User: The target is the plasmid stabilization protein ParE from Sphingomonadales, possibly a single domain of it: MPEGYASELQRRCVIHLVLRPRARRDLANIWLYTADRWGTDHADAYVASINAEMDRILAFPQSGSRVVGLPDDYRKIRSGSHRAIYRWTDAELIVVRVVHAREDVAEDWATE

The starting binder is a nanobody: QVQLQESGGGLVQAGGSLRLSCTYSGQTSSILKVGWFRQAPGKERETVATINLFIGLTQYADAVKGRFTISRDNAKDTVYLEMNSLKPEDTAVYYCASLLSSDRRAEYDNWGQGTQVTVSS

Predicted structure:
């Protein structure tokens, strides 16, 4: 794999990460819960790992798994004990929810 | 590398207001949190307020709750500290610092040079 791909990477169309209000609240609650149990440093690191996972999939939004019961442009991806539910457009990766990994997100994808 | 620059400090009378700015540059997409800190002469540096740039969560020291507001302008790569109802006890050098999303120890490792805030009685 050549390491000289910097010029091609600079020209790639980059979509950006957007959190819906509910996803922002989900993450804030995860942070608060984690901070209460293990301290603020641990909560910061945990939320950073979720951010890093979302940043990694910006180049390949289709890499997540399909979500049963939602349209085909919705995906899920796991980070730690949580799953992010997202969809994307040509310009944005839109995080709809961040839920505990054993929770099932039903059909509220159309509401904000 | 991330670089931070504070501005907006100065001399103000008790009860007055100031807005500090922290402009960041470099690899700014890697910043998870920005914090405002202060250090008065002869005292340890203390956290004033923080904002998580990923989720928008803000935190405040008890001494400044209700008087100070931290906010951001992503278009300008700037975090603000609006300081209202200032007291002489708020006199300090104010620093901004960033916490990177890749920092597994959750340490603020990029610091500005500081800006002096002096509140006269």
């Amino acid at each position: 794999m050549p390491e000289g791909y910097a010029s091609e990477l600079q020209r790639r169309c980059v979509i950006h990460l957007v959190l819906r209000p509910r996803a922002r609240r989900d993450l804030a609650n995860i942070w608060l819960y984690t901070a209460d149990r293990w301290g603020t440093d641990h909560a910061d690191a945990y939320v950073a790992s979720i951010n890093a996972e979302m940043d990694r999939i910006l180049a390949f939004p289709q890499s997540g798994s399909r979500v049963v019961g939602l349209p085909d442009d919705y995906r899920k991806i796991r980070s730690g004990s949580h799953r992010a539910i997202y969809r994307w457009t040509d310009a944005e990766l839109i995080v709809v929810r961040v839920v505990h990994a054993r929770e099932d997100v039903a059909e509220d994808w159309a509401t904000e | 590398q991330v670089q931070l620059q504070e501005s907006g400090g100065g001399l103000v009378q008790a009860g007055g207001s100031l807005r500090l700015s922290c402009t960041y540059s470099g690899q700014t997409s890697s910043i998870l949190k920005v914090g405002w800190f202060r250090q008065a002469p002869g005292k340890e540096r203390e956290t004033v307020a923080t904002i998580n740039l990923f989720i928008g969560l803000t935190q405040y020291a008890d001494a400044v709750k209700g008087r100070f507001t931290i906010s951001r302008d992503n278009a300008k790569d700037t975090v603000y500290l609006e300081m209202n109802s200032l007291k002489p006890e708020d006199t300090a050098v104010y620093y901004c610092a960033s916490l990177l999303s890749s920092d597994r120890r959750a340490e603020y490792d990029n610091w500005g040079q500081g800006t002096q805030v002096t509140v006269s009685s």

Where do they meet?

Model: The site spans the target's helical residues from Arg24 to Asp55, plus Leu17 and Leu19 on a strand. Numbering is sequential along each chain, rather than an antibody scheme. Every structure and every effect on binding here comes from computation, not experiment.

In the binder's CDR1, Leu32 touches target Ala48, and Lys33 forms a salt bridge with target Asp44. CDR2 sets Phe54 and Ile55 against a largely hydrophobic patch, with Leu57 and Gln59 on target Trp31. In CDR3, Leu99 meets target Asp44 and Ala106 meets target Asp41. Each trial makes replacements in the binder and is compared with the parent sequence, meaning the best design so far.

User: How does Leu99 to Pro with Ser101 to Ala look for binding?

Model: Unremarkable, with predicted binding about unchanged. Leu99 rests on target Asp44 and Ser101 grazes target Ala48 and Asn51. Neither replacement holds a steady contact, though binder Ile55 picks up target Trp31. The original contacts seem dispensable, unless that gain offsets them. The parent sequence stays.

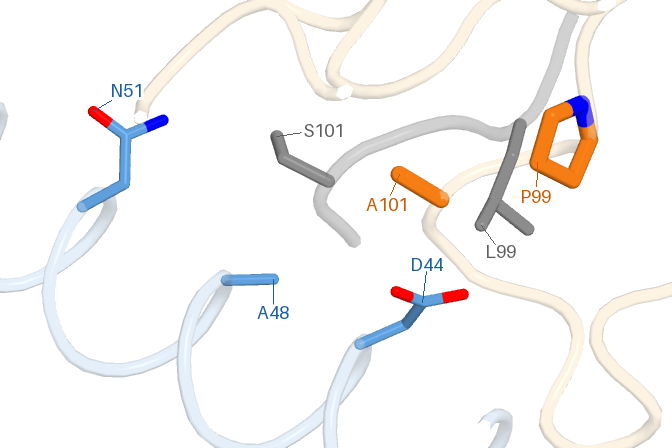
Leu99 to Pro and Ser101 to Ala near target Asp44, Ala48 and Asn51, with old side chains gray, new ones orange and target residues blue. Only one of the repeated predictions is pictured each time, with dashes for its possible hydrogen bonds; the text counts only contacts that most of the models share.

User: Categorise Phe54 to Tyr: affinity-enhancing, affinity-reducing or affinity-neutral.

Model: Strongly affinity-reducing, by prediction. Phe54 lies against target Leu17, Leu19, Leu27, Val47 and Asn51, whereas the tyrosine variant cannot be placed reliably. Tyrosine adds only a hydroxyl, which may be costly to bury among these mostly nonpolar neighbours.

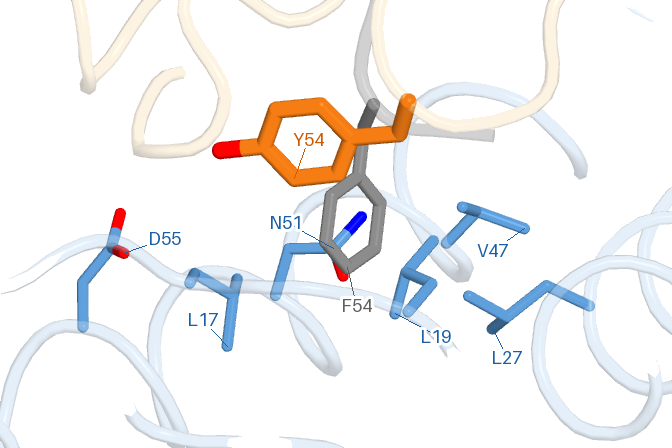
Phe54 to Tyr among target Leu17, Leu19, Leu27, Val47, Asn51 and Asp55.

User: Should Phe54 to Asp go into the affinity-maturation round?

Model: No; it is predicted to undermine binding severely. No trustworthy pose emerges. Aspartate removes the ring and offers the target's leucines a charge, which probably sacrifices both packing and favourable contact with water.

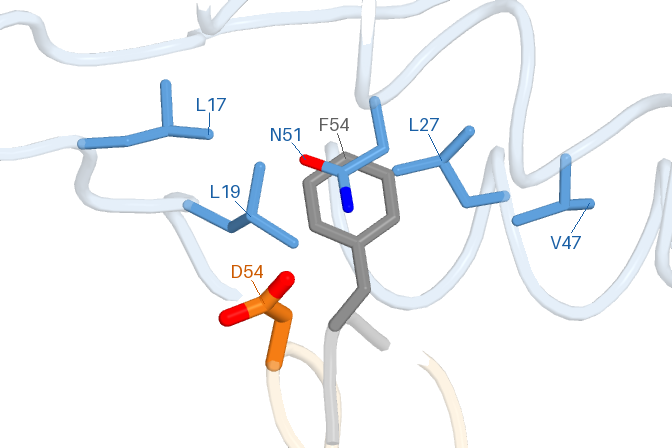
Phe54 to Asp, laid onto the parent's pose, near target Leu17, Leu19, Leu27, Val47 and Asn51.

User: What's the binding outcome of Ala106 to Tyr?

Model: A predicted reduction. The small CDR3 alanine sits against target Asp41, and with tyrosine the binder's placement becomes uncertain. A large ring may not fit so close to the helix.

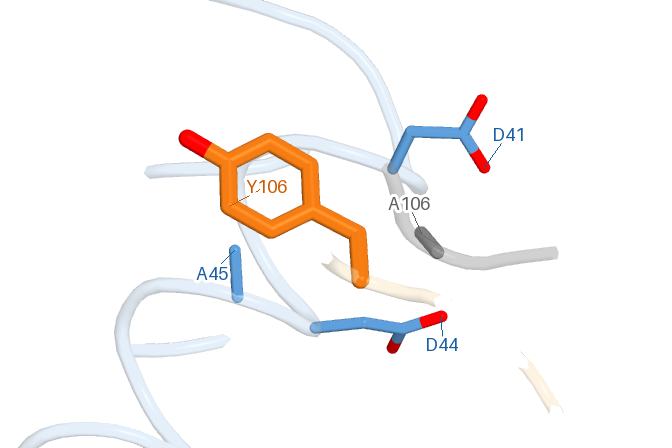
Ala106 to Tyr beside target Asp41, Asp44 and Ala45.

User: Does Arg104 to Val reduce binding to the target?

Model: No, computed binding holds. Either side chain merely brushes target Ala45, so this CDR3 position appears peripheral. Binder Phe54 also loses touch with target Leu17, at no evident cost. The parent sequence stays.

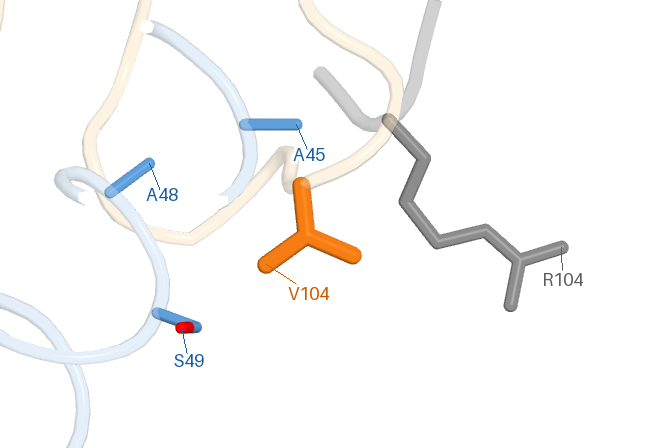
Arg104 to Val near target Ala45, Ala48 and Ser49.

User: Would the Ile55 to Leu variant hurt the binder's grip on the target?

Model: Yes, it is expected to weaken binding. Ile55 packs against target Leu27, while the leucine variant has no dependable pose. The two residues are equal in size and similarly hydrophobic, so the position of the branch probably matters.

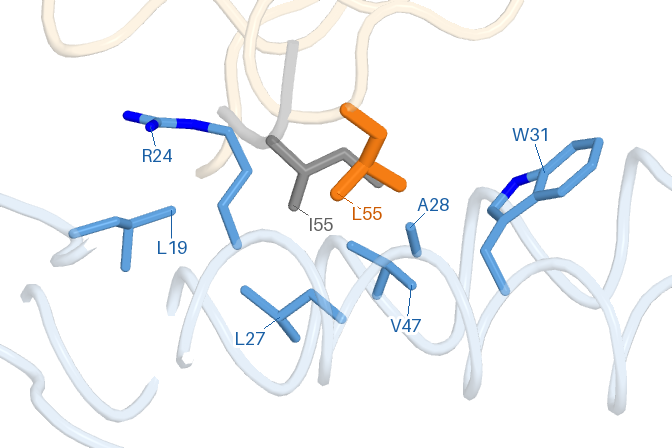
Ile55 to Leu near target Leu19, Arg24, Leu27, Ala28, Trp31 and Val47.

User: How does Phe54 to Leu with Ile55 to Tyr look for binding?

Model: Poor; predicted binding deteriorates. Both original residues press on target Leu27, and the variant's pose is too uncertain to give new contacts. Moving the ring along by one position may spoil the fit to the hydrophobic patch, but the two effects cannot be separated.

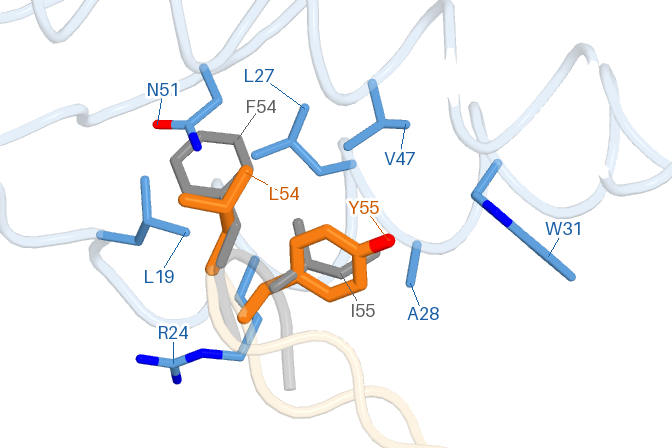
Phe54 to Leu and Ile55 to Tyr, laid onto the parent's pose, near target Leu19, Leu27, Trp31 and Val47.

User: Categorise Leu32 to Phe with Gly56 to Glu.

Model: Strongly affinity-enhancing in the prediction. Where Leu32 reaches only target Ala48, phenylalanine also covers Asp44, Val47 and Asn51 on that helix. Gly56 has no steady contact, but glutamate packs against target Arg24 and forms a salt bridge with it. Binder Ile55, Ser101 and Ala106 also gain contact with target Trp31, Asn51 and Ala45, respectively.

Broader packing and charge pairing could both contribute, and neither is tested alone. Both replacements enter the parent sequence.

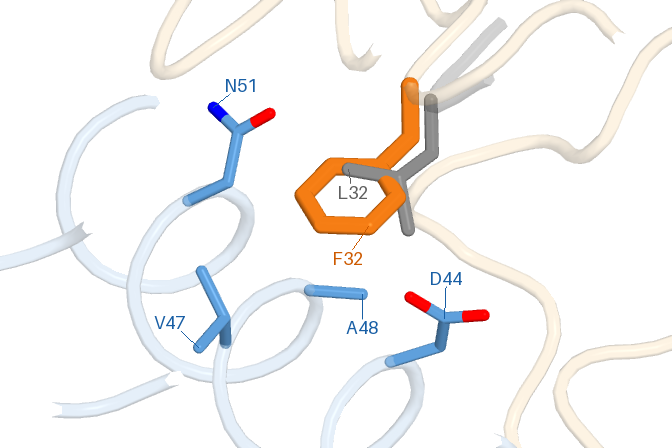
Leu32 to Phe against target Asp44, Val47, Ala48 and Asn51.

User: Should Ile55 to Ala go into the maturation round?

Model: No; modelled binding falls sharply. Isoleucine now packs against target Leu27 and Trp31, whereas alanine only skims target Arg24, Leu27 and Ala28, probably leaving a gap. Binder Ala106 also leaves target Asp41. Binder Ser101 gains contact with target Ala52 and a hydrogen bond to target Asp55, but these evidently do not compensate.

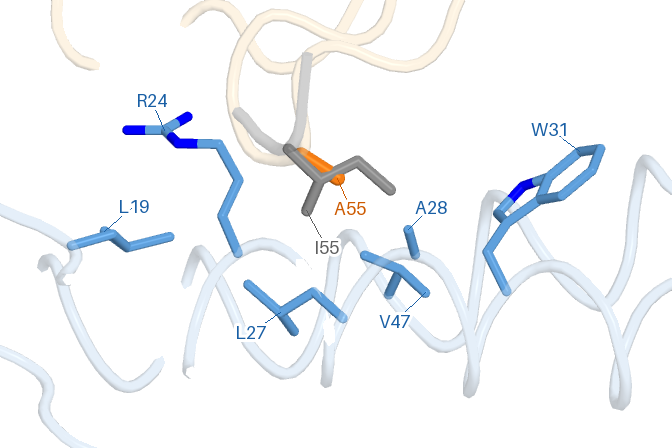
Ile55 to Ala near target Arg24, Leu27, Ala28 and Trp31.

User: What's the binding outcome of Phe54 to Ser with Leu57 to Arg?

Model: A large predicted reduction, with no reliable pose. Serine removes the ring from the hydrophobic patch, and arginine replaces the leucine resting on target Trp31. The other replacements at binder position 54 make serine a plausible cause, but arginine may contribute too.

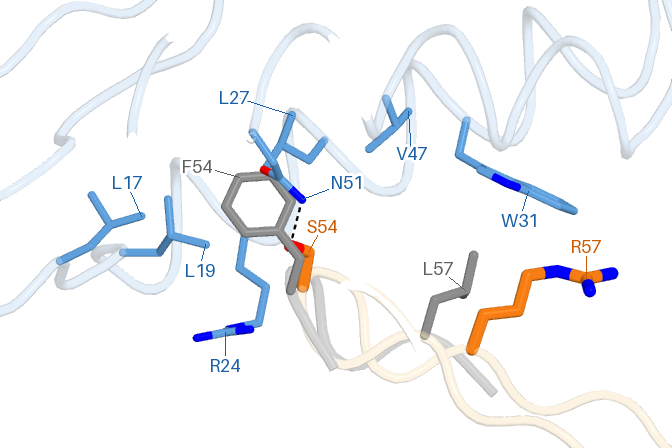
Phe54 to Ser and Leu57 to Arg near target Leu19, Leu27, Trp31 and Val47.

User: Does Phe32 to Trp reduce binding?

Model: Yes, the prediction is a steep drop. Tryptophan keeps target Val47, Ala48 and Asn51 but loses Asp44. Binder Phe54, Ser101 and Ala106 also lose target Val47, Asn51 and Ala45, respectively. Losses across the other loops suggest that the larger ring pushes the binder away from this helix.

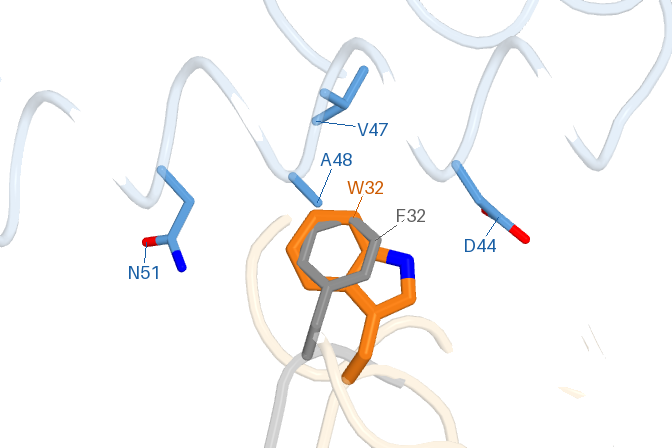
Phe32 to Trp against target Asp44, Val47, Ala48 and Asn51.

User: Would Lys33 to Arg with Leu57 to Ile hurt the binder's grip?

Model: Yes, it is expected to weaken it greatly. Arginine keeps the salt bridge to target Asp44 but loses lysine's packing there. Isoleucine keeps target Trp31 and adds Ala28. Elsewhere, binder Ile55 gains target Val47, and binder Ala106 loses target Ala45. These modest shifts do not explain so large a drop, and neither replacement can be singled out.

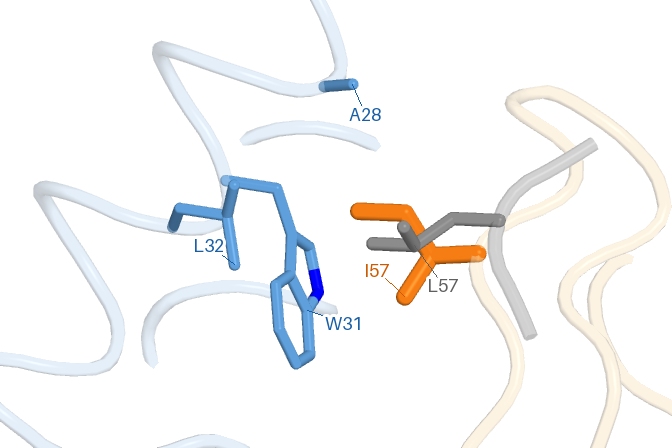
Leu57 to Ile beside target Ala28, Trp31 and Leu32.

User: How does Phe54 to Trp look for binding?

Model: Promising: predicted binding improves. Tryptophan keeps the current contacts with target Leu19, Leu27, Val47 and Asn51, regains Leu17 and reaches Ile50. Binder Ile55 trades target Trp31 for Val47, while binder Phe32 and Ser101 lose target Asp44 and Asn51, respectively.

The broader ring seems to fill the patch better. That suggests tyrosine's difficulty lies in its hydroxyl rather than overall bulk. Trp54 joins the parent sequence.

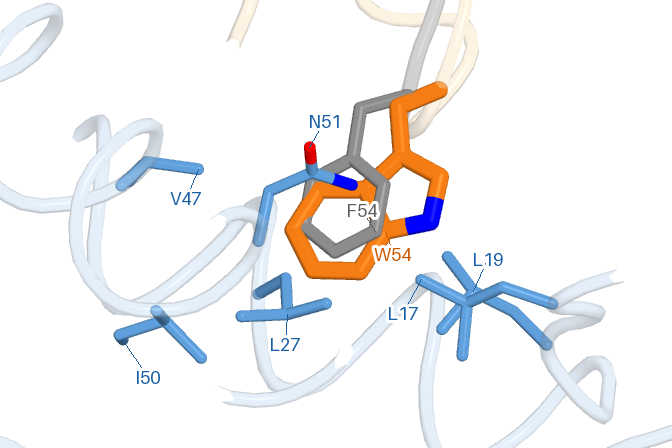
Phe54 to Trp among target Leu17, Leu19, Leu27, Val47, Ile50 and Asn51.

User: Categorise Ser101 to Arg.

Model: Affinity-enhancing, as modelled. Serine only grazes target Ala48 and Asn51. Arginine extends from CDR3 to target Asp55, packing against it and forming a salt bridge. Its length and positive charge appear well matched to this acidic edge of the site. Arg101 is carried forward.

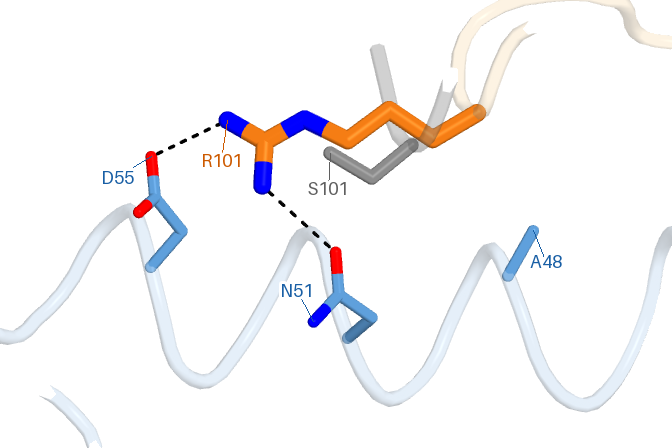
Ser101 to Arg near target Ala48, Asn51 and Asp55.

User: Should Leu99 to Met go into the maturation round?

Model: Optional; predicted binding seems unaffected. Methionine rests on target Asp44 as leucine does. Binder Arg101 loses its packing against target Asp55 but keeps the salt bridge. Together with the earlier proline variant, this suggests a tolerant position. The parent sequence keeps leucine.

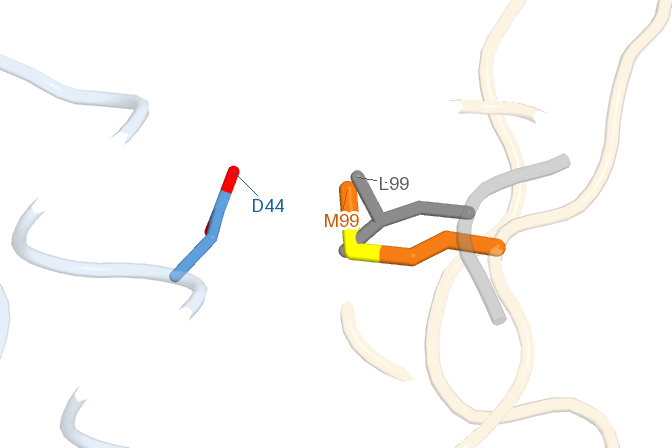
Leu99 to Met beside target Asp44.

User: What's the binding outcome of Ile55 to Val?

Model: A large computed reduction. Valine still packs against target Leu27, so the contacts alone do not explain it. It branches like isoleucine but is one carbon shorter, and may fill the space less completely.

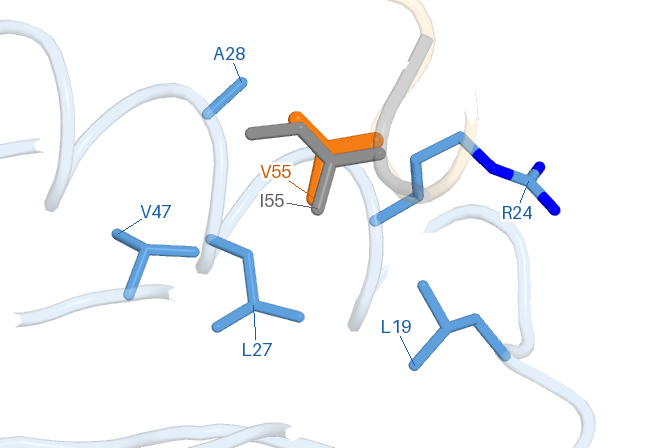
Ile55 to Val near target Leu19, Arg24, Leu27, Ala28 and Val47.

User: Does Ile55 to Asn reduce binding?

Model: Yes, predicted binding falls heavily, and the binder has no reliable placement. Asparagine brings a polar amide to where isoleucine meets target Leu27. Taken with leucine, alanine and valine, it suggests that this spot needs both nonpolar character and a particular shape.

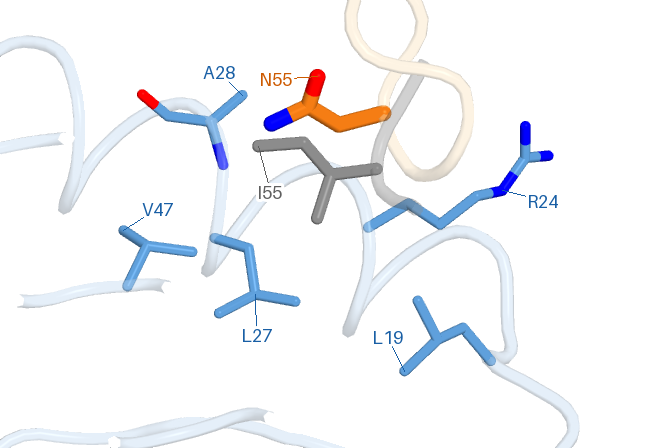
Ile55 to Asn near target Leu19, Arg24, Leu27, Ala28 and Val47.

User: Would the Asn52 to Ile variant hurt the binder's grip?

Model: No, binding is expected to hold steady. This CDR2 asparagine has no stable target contact, whereas isoleucine reaches target Trp31. Binder Phe32 trades target Asn51 for Asp44, binder Trp54 adds target Met54, and binder Ile55 gains a backbone hydrogen bond to target Arg24. Binder Glu56, however, loses its packing against that arginine. The gains and losses may cancel, and the parent sequence stays.

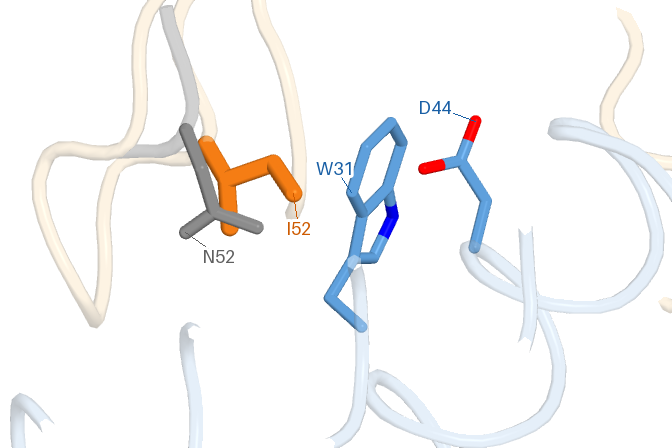
Asn52 to Ile near target Trp31 and Asp44.

User: Which design is best overall?

Model: The one carrying Leu32 to Phe, Phe54 to Trp, Gly56 to Glu and Ser101 to Arg. It has a confidently modelled interface and is predicted to bind far better than the start.

Its sequence is: QVQLQESGGGLVQAGGSLRLSCTYSGQTSSIFKVGWFRQAPGKERETVATINLWIELTQYADAVKGRFTISRDNAKDTVYLEMNSLKPEDTAVYYCASLLRSDRRAEYDNWGQGTQVTVSS

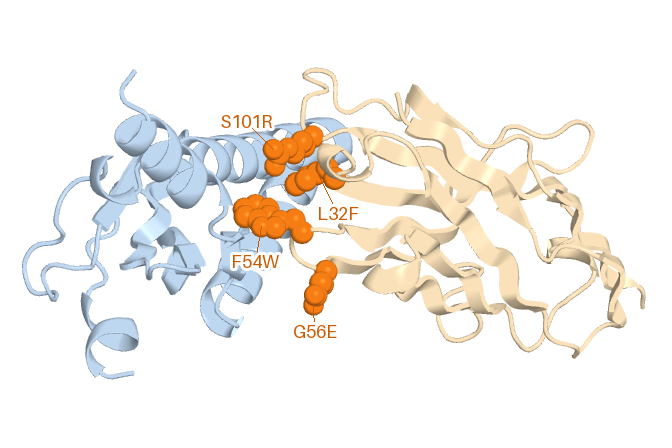
The final complex, with the target pale blue, the binder pale orange and side chains that differ from the start as orange spheres.

User: What does this target want from a binder?

Model: The predictions favor a closely fitted hydrophobic core. Binder position 54 does best with tryptophan, spread across target Leu17, Leu19, Leu27, Val47, Ile50 and Asn51. Position 55 prefers isoleucine against target Leu27, and position 32 suits phenylalanine over target Val47, Ala48 and Asn51.

Around that core, the favored design pairs charges: binder Lys33 with target Asp44, binder Glu56 with target Arg24, and binder Arg101 with target Asp55. Only Arg101 is tested alone. Binder Leu57 and Gln59 cover target Trp31, and a small Ala106 fits against target Asp41 and Ala45. Binder positions 52, 99 and 104 look more forgiving.

The predictions disfavor tyrosine or aspartate at binder position 54, tryptophan at 32, tyrosine at 106 and every tested departure from Ile55, even leucine and valine. They also disfavor combining Arg33 with Ile57, conservative as that pair looks. Extra bulk appears useful only where the target leaves room for it.